The target was a tRNA nuclease CdiA C-terminal domain-containing protein from Bacteroidota.

Target sequence: MEYKDKCSLLSTDSKIKCEENKRKIIFNNSKRESVRKITVDGCQITDGVRCDYLIAHNKNEYFIELKGEDIKHAFEQLKNSINILGAKDCVKRICFVISSRSPLISAEIQNIRIQFKRKYKSDLIVKNNNFEVEL

Starting minibinder sequence: SLEERLIRRAREIRIEFRRKAREGMSEEEFFEIRERFLSIIAAFEKHGFPLPRFMKELLQEMQDYAEGMIMASLRDDRLRRQ

Modelled complex:
């Protein structure tokens, strides 16, 4: 599926931010390379569950959900977004859940990470409130 | 007892994991060790055994290692680009 022009921003900014309320993730782009930010919720995907943002850079994909407390629903939002928007030639894919709730440390979460890797060819990272990624 | 045998196996896994983490392990090696540990956790849940603190700590150690591997992969990609 192609990105809608109105939902997609191509940028060489040194920082690309995804933020909602007190939750954020920042992609540090020190080399000022071309990075695409897609607004998914309310723009690219309008029907069904979906995540908030997609960052595309050098055939890498970063799916982002900024979630208050329902981390398990966030996983379903990410899975559906990958099914609709994931490129077949993607080299690396990482899903981020940035939550107001402290991450659970359990076998269930580890099994979900395994599922993401095997079925969605994606790593899964869950963080409290904020995170930074070096591109 | 079953519980004691599982605890002993989990301690052996912890020793192996920590050694391989110091040496650097492949993604496949990490997945194999994690799968063995998660099987022990599943057995604890099936039998209603309380989960010892060191096993909760090992879950966290493995999670930290997995995230470190992911970030190292991104760093390696970044360093290769000119």
């Amino acid at each position: 599926m192609e990105y809608k022009d109105k939902c997609s921003l191509l940028s060489t900014d040194s920082k690309i931010k995804c933020e909602e309320n007190k939750r954020k993730i920042i992609f540090n782009n020190s080399k000022r390379e071309s990075v695409r930010k897609i607004t998914v919720d309310g723009c690219q995907i309008t029907d069904g569950v979906r995540c908030d943002y997609l960052i595309a850079h050098n055939k890498n994909e970063y799916f982002i959900e900024l979630k208050g407390e329902d981390i398990k629903h966030a996983f379903e939002q990410l899975k559906n977004s990958i099914n609709i928007l994931g490129a077949k030639d993607c080299v690396k894919r990482i899903c981020f859940v940035i939550s107001s709730r402290s991450p659970l440390i359990s076998a269930e979460i580890q099994n979900i990470r395994i599922q993401f890797k095997r079925k969605y060819k994606s790593d899964l990272i869950v963080k409290n409130n904020n995170f930074e990624v070096e591109l | 007892s079953l519980e004691e045998r599982l605890i002993r196996r989990a301690r052996e896994i912890r020793i192996e994991f920590r050694r391989k983490a110091r040496e650097g392990m492949s993604e496949e090696e990490f997945f194999e060790i994690r799968e063995r540990f998660l099987s022990i956790i599943a057995a604890f849940e099936k039998h209603g055994f309380p989960l010892p603190r060191f096993m909760k700590e090992l879950l966290q150690e493995m999670q930290d290692y997995a995230e470190g591997m992911i970030m190292a992969s991104l760093r390696d990609d970044r360093l290769r680009r000119q």

Every structure and outcome here was computed, and none was confirmed by experiment.

The first mutant, Leu74→Ala, shortened a side chain on the binder's third helix that rested against the target's Tyr62 and Ile94. The model estimated that binding fell sharply, and the starting sequence remained the working design. The mutant could not be placed reliably on the target, so its contacts were unknown. Alanine was probably too short to cover this aromatic and aliphatic patch.

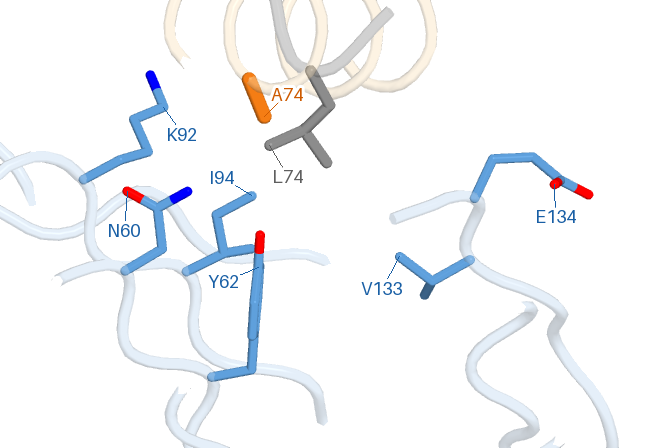
Leu74→Ala near target Tyr62, Lys92 and Ile94, with the old side chain in gray, the new one in orange and target residues in blue. Only one of the repeated predictions is pictured each time, with dashes for its possible hydrogen bonds; the text follows the consensus of the predictions, so the two can differ.

Ile15→Thr altered a residue of the first helix that had no lasting contact with the target. The prediction judged it inconsequential, and it was not kept. Threonine likewise stayed out of the interface. Elsewhere, binder Gln63 lost its hydrogen bond to target Gln110 at no apparent cost.

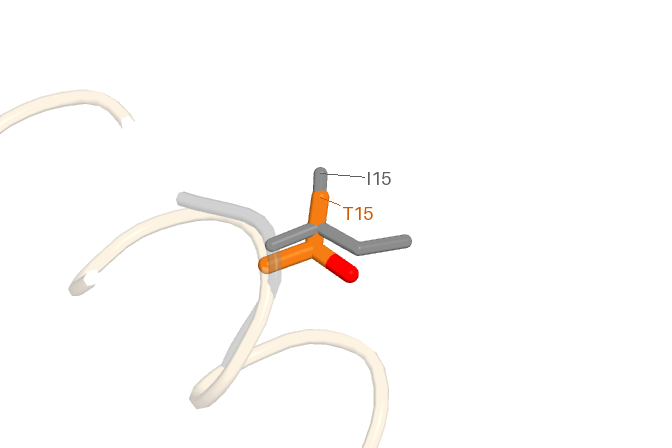
Ile15→Thr, with no target residue near enough to be drawn.

Ile41→Trp and Ile70→Leu were made together. Ile41, on the second helix, had touched target Ala107, while Ile70, on the third, had lain against target Ile94, Asp123 and Ile125. Predicted engagement was greatly reduced relative to the working design, and both mutations were dropped. No dependable arrangement of the complex emerged. The bulky indole may have found no room beside Ala107, or leucine's different branching may have fitted poorly, but the two effects could not be separated.

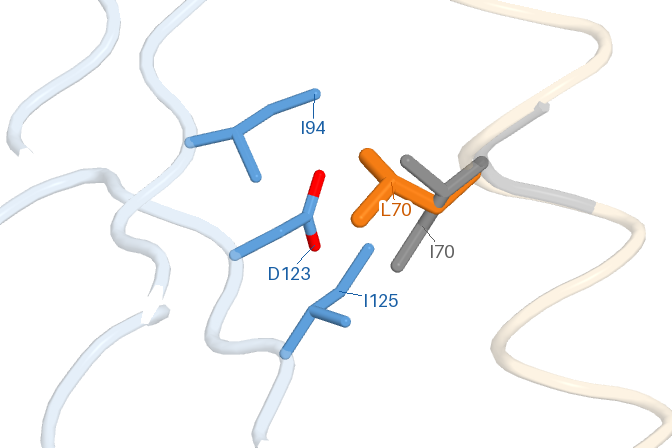
Ile70→Leu, laid onto the earlier design's pose, with target Ile94, Asp123 and Ile125.

Glu67→Asp removed one methylene from a third-helix residue that touched target Ile125 and formed a salt bridge with target Lys127. The mutation was predicted to stabilize the complex, and this mutant became the working design. Asp67 kept both contacts and added a salt bridge to target Arg113, which parted from binder Gln63 and now lay near the like charge of binder Arg34. The shorter side chain probably held its carboxylate where both basic target residues could share it.

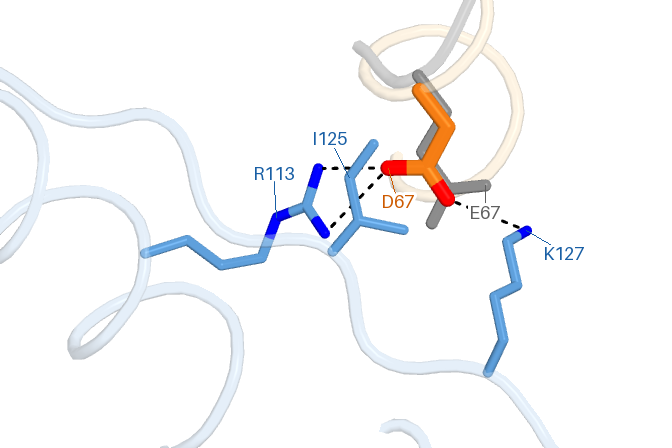
Glu67→Asp with target Arg113, Ile125 and Lys127.

Ala66→Trp and Ser73→Tyr put aromatic rings on the third helix, where alanine had grazed target Arg113 and serine had hydrogen-bonded to target Lys92. Modelled binding held steady, and the pair was not adopted. Trp66 spread over target Gln110, Arg113 and Ile114, and Tyr73 leaned on Lys92. However, binder Asp77 lost its salt bridge to Lys92, and binder Gln63 its hydrogen bond to Gln110. The added packing may simply have offset the polar losses.

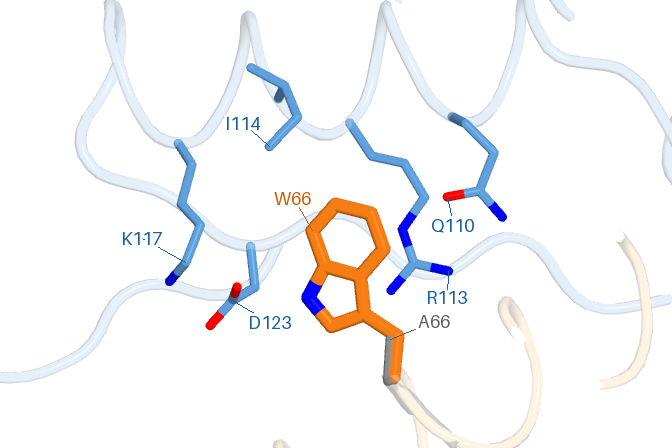
Ala66→Trp with target Gln110, Arg113 and Ile114.

Lys56→Arg exchanged basic residues at a third-helix position that only brushed target Ile105. The mutant was expected to be about as able to bind as the working design, and lysine stayed. Arginine made the same glancing contact, so the position probably lay too far out for this exchange to matter.

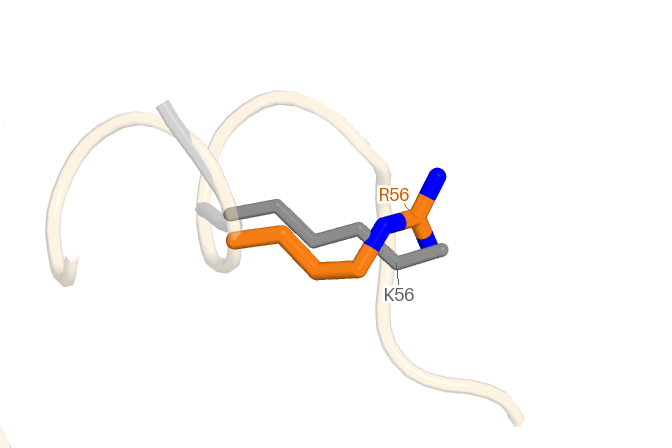
Lys56→Arg, with no target residue within drawing distance.

Arg78→Leu came near the end of the third helix. The arginine had rested on target Leu135 and hydrogen-bonded to the backbone of target Glu134, while its own backbone bonded to target Lys31. The model estimated a large loss of binding, and the mutation was rejected. Leucine still touched Leu135, but the hydrogen bonds vanished, and binder Leu74 came away from target Ile94. Nonpolar contact alone seemed insufficient here, perhaps because the guanidinium group tethered the helix to the target's main chain.

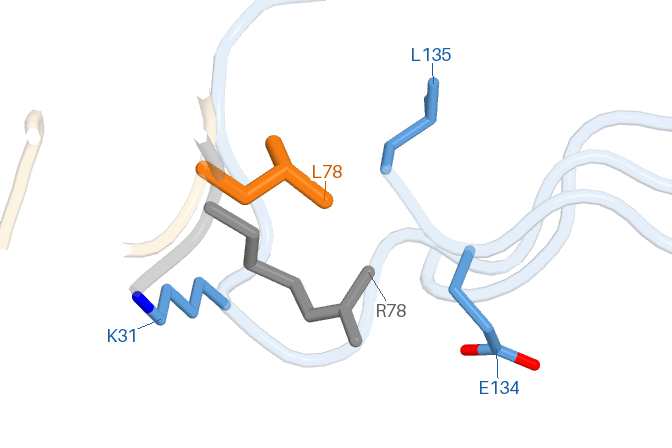
Arg78→Leu with target Lys31, Glu134 and Leu135.

One turn farther along, Arg81→Leu replaced a residue that lay against target Glu33 in a salt bridge, close to the like charge of target Lys31. The computed verdict was detrimental, and arginine was retained. Leu81 found no stable partner, and binder Arg78 lost its hydrogen bonds to Lys31 and the backbone of target Glu134. Removing the positive charge may thus have loosened the whole helix end.

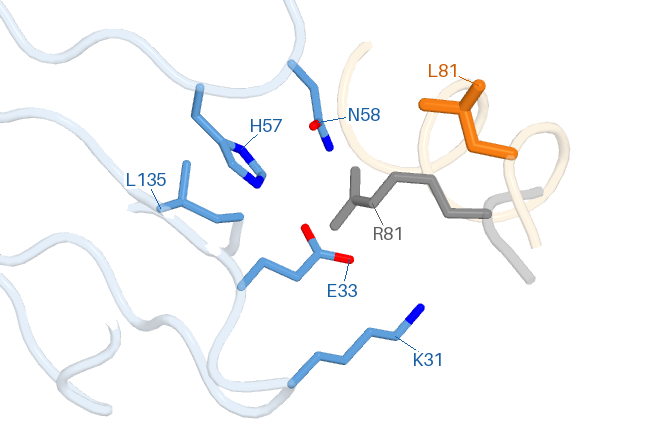
Arg81→Leu with target Lys31, Glu33 and Asn58.

Arg81→Ala cut the same partner of target Glu33 back to a methyl group. Predicted engagement fell far below that of the working design, which stood unchanged. Alanine also lacked a lasting contact, and Arg78 lost the same hydrogen bonds. New links from Arg78 to the backbone of target Leu135, and from binder Asp64 to target Lys127, evidently did not compensate. Lost charge was again a plausible cause, though the contacts did not explain why alanine fared worse than leucine.

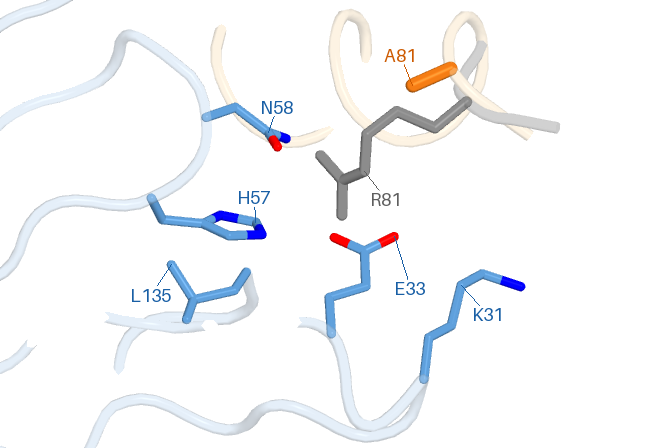
Arg81→Ala with target Lys31, Glu33 and Leu135.

Leu59→Arg and Met71→Leu changed third-helix residues that had touched target Ser106 and Phe131, respectively. Together they were predicted to destabilize the complex severely, and neither was carried forward. Arg59 lay against target Ile105 and hydrogen-bonded to its backbone, while Leu71 met target Phe96, Ile125 and Phe131. The binder shifted, however, taking its Arg34 off target Ile114 and its Leu38 off target Ala107. The local gains apparently came at the expense of the second helix, although this mutant alone could not assign the blame.

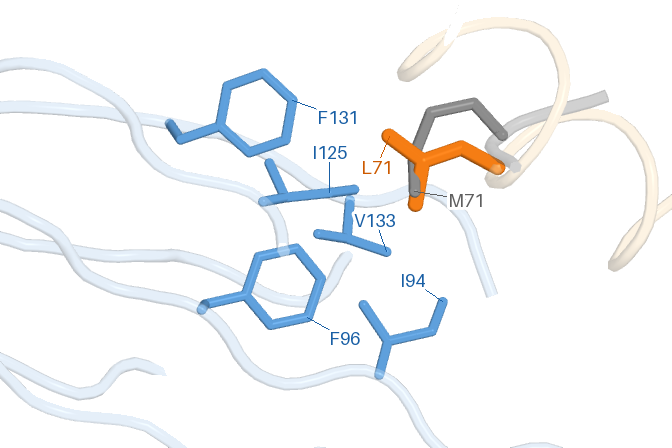
Met71→Leu with target Phe96, Ile125 and Phe131.

The next mutant combined Arg34→Leu with Asp77→Gln. Arg34, on the second helix, had touched target Ile114 while sitting near the positive charge of target Arg113, and Asp77, on the third, had formed a salt bridge with target Lys92. Modelled binding improved, and both mutations joined Asp67 in the working design. Leu34 nestled against target Gln110 and Ile114, while Gln77 hydrogen-bonded to target Asn60 and lay along Lys92. Binder Phe31 also reached Arg113, and binder Glu27 gained a salt bridge to target Lys117, despite approaching the acidic target Asp123. Relief of repulsion at position 34 and the new hydrogen bond at 77 were both plausible causes, but neither mutation was tried alone.

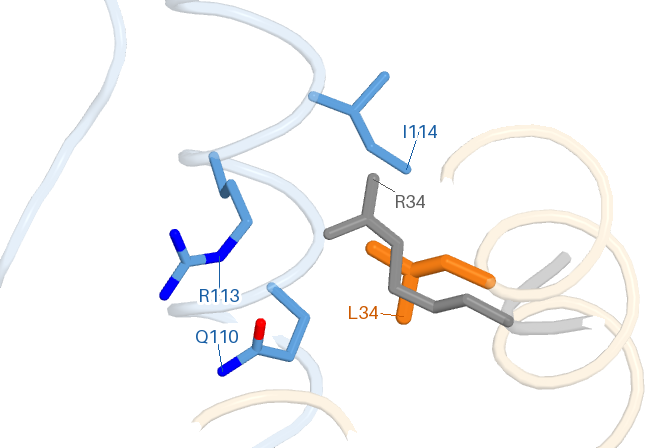
Arg34→Leu with target Gln110, Arg113 and Ile114.

Arg81→Lys put an amine in place of the guanidinium group that paired with target Glu33 near target Lys31. The mutant was expected to bind about equally well, and it was not taken up. Lysine only skimmed target Asn58 and formed no salt bridge. Set beside leucine and alanine, this suggested that a long, positive side chain mattered more than the specific pairing with Glu33.

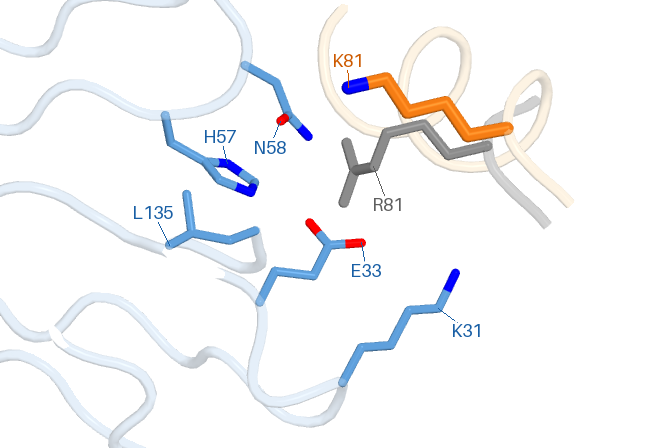
Arg81→Lys with target Lys31, Glu33 and Asn58.

Met71→Leu was then made alone, at the position resting on target Phe131. The model estimated essentially no change in binding, and methionine remained. Leucine kept that contact and added target Ile125, so either nonpolar residue seemed to serve. This pointed to Leu59→Arg as the likelier cause of the earlier pair's decline, although the working design had changed in between.

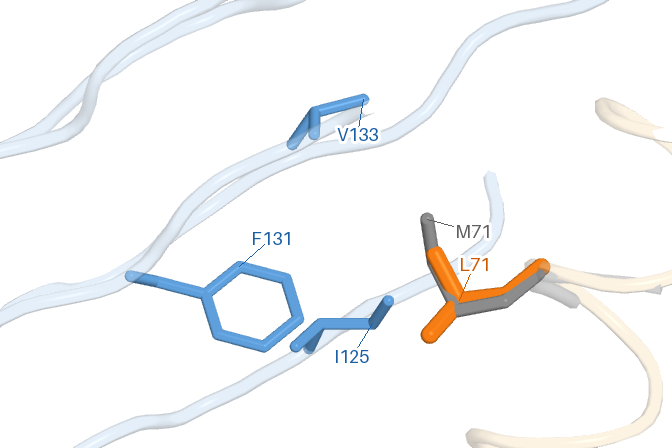
Met71→Leu with target Ile125, Phe131 and Val133.

Ile70→Ala and Leu74→Ala trimmed adjacent turns of the third helix. Ile70 had covered target Ile94, Asp123 and Ile125, and Leu74 had covered target Tyr62, Lys92 and Ile94. The prediction judged the pair detrimental, and it was discarded. Ala70 retained only Asp123 and Ala74 only Lys92, while binder Ser73 lost its hydrogen bond to Lys92. Uncovering the nonpolar patch around Ile94 was the likely cost. The decline was milder than for Leu74→Ala in the starting design, perhaps because the mutations adopted since then helped hold the binder in place.

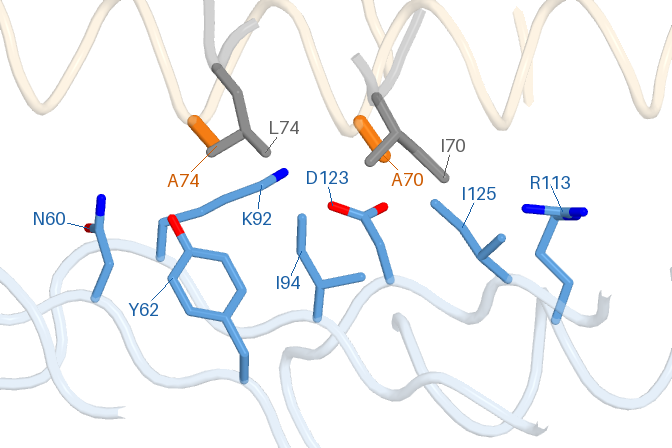
Ile70→Ala and Leu74→Ala with target Tyr62, Lys92, Ile94, Asp123 and Ile125.

Leu38→Lys introduced a charge on the second helix, where leucine had fitted against target Ala107, Gln110 and Asn111. Computed engagement dropped steeply relative to the working design, and leucine was kept. Lysine hydrogen-bonded to Asn111 and touched target Ile114, but left Ala107 and Gln110. That bond probably could not repay the lost packing and the cost of partly burying a positive charge against an already basic target helix.

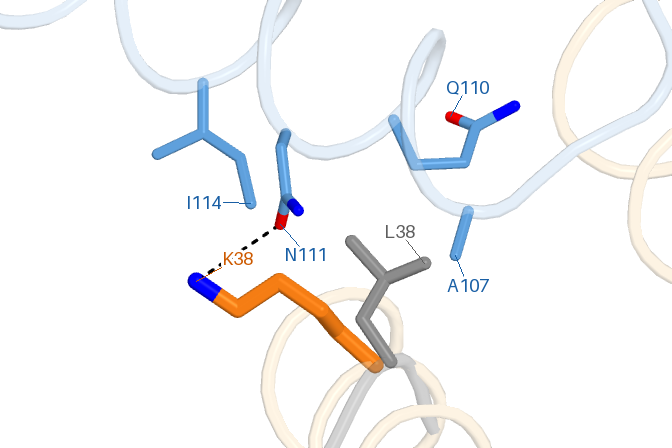
Leu38→Lys with target Ala107, Gln110, Asn111 and Ile114.

Phe31→Leu removed a second-helix ring that lay across target Arg113, Ile114 and Lys117. The predicted stability of the complex was about unchanged, and phenylalanine stayed. Leucine made only faint contact with target Ile114, Lys117 and Arg118. The ring's packing, much of it against flexible charged side chains, apparently contributed little.

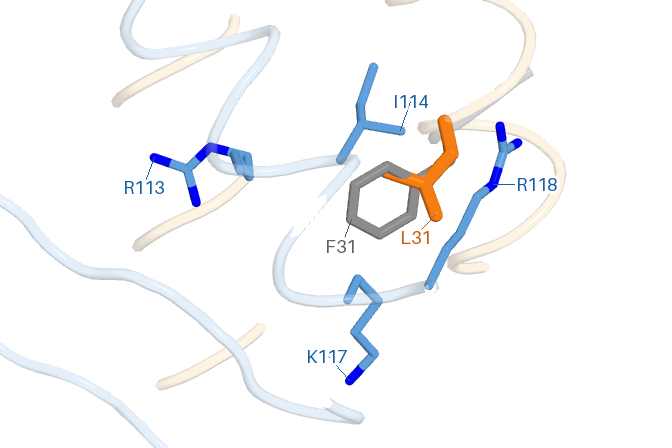
Phe31→Leu with target Arg113, Ile114, Lys117 and Arg118.

Ala66→Gly and Ile70→Ala shrank a residue touching target Arg113 and another touching target Ile94, Asp123 and Ile125. Modelled binding held, and the working design was left as it was. Gly66 scarcely reached Arg113, Ala70 kept only Asp123, and binder Gln63 settled against target Gln110. Bulk at position 70 therefore seemed dispensable while Leu74 was present, implicating Leu74→Ala in the decline of the double alanine mutant.

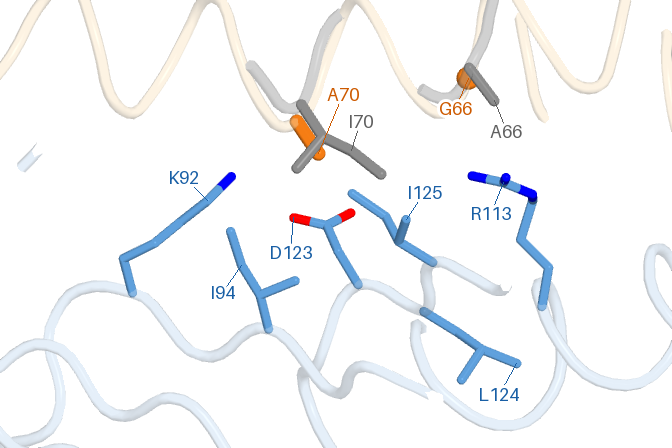
Ala66→Gly and Ile70→Ala with target Ile94, Arg113, Asp123 and Ile125.

Leu74→Ile moved the branch point of the side chain that met target Tyr62, Lys92 and Ile94. The mutant was expected to be just as able to bind, and it was not adopted. Isoleucine kept only the contact with Ile94. Since alanine had failed to reach that residue, covering Ile94 appeared to be this position's main role.

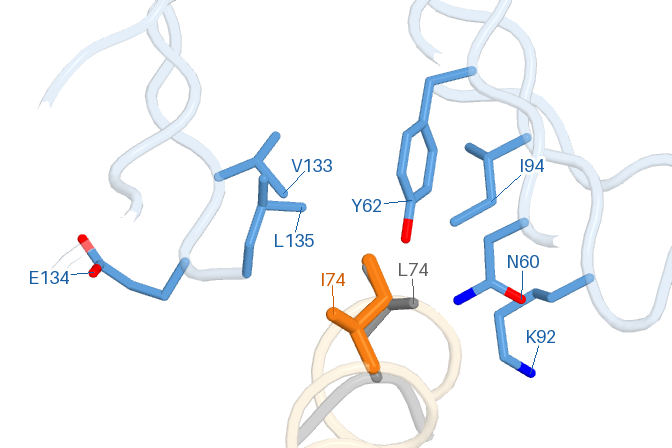
Leu74→Ile with target Tyr62, Lys92 and Ile94.

The best design overall carried Arg34→Leu, Glu67→Asp and Asp77→Gln. Its interface was modelled with confidence, and its predicted binding was far better than that of the starting design.

Final sequence: SLEERLIRRAREIRIEFRRKAREGMSEEEFFEILERFLSIIAAFEKHGFPLPRFMKELLQEMQDYADGMIMASLRDQRLRRQ

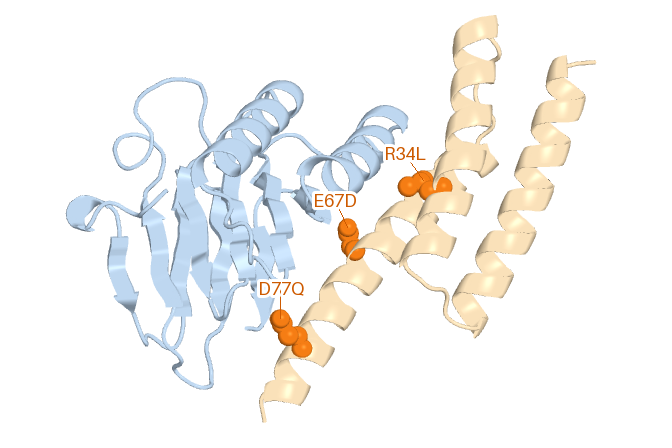
The whole final complex, with the target in pale blue, the binder in pale orange and the side chains that differ from the start as orange spheres.

Taken together, the predictions favored a binder with an aliphatic anchor on each contacting helix: leucine at 38 against target Ala107 and Gln110, and leucine or isoleucine at 74 over target Ile94. Around these they favored aspartate at 67 between target Arg113 and Lys127, arginine at 78 reaching the backbone of target Glu134, and arginine or lysine at 81. Leucine at 34 and glutamine at 77 were favored as a pair. Binder positions 15, 31, 56, 66, 70, 71 and 73 each accepted at least one substitution without benefit. The predictions disfavored alanine at 74, lysine at 38 and nonpolar replacements at 78 or 81. Less certainly, because each was tried only alongside another mutation, they also argued against tryptophan at 41 and arginine at 59.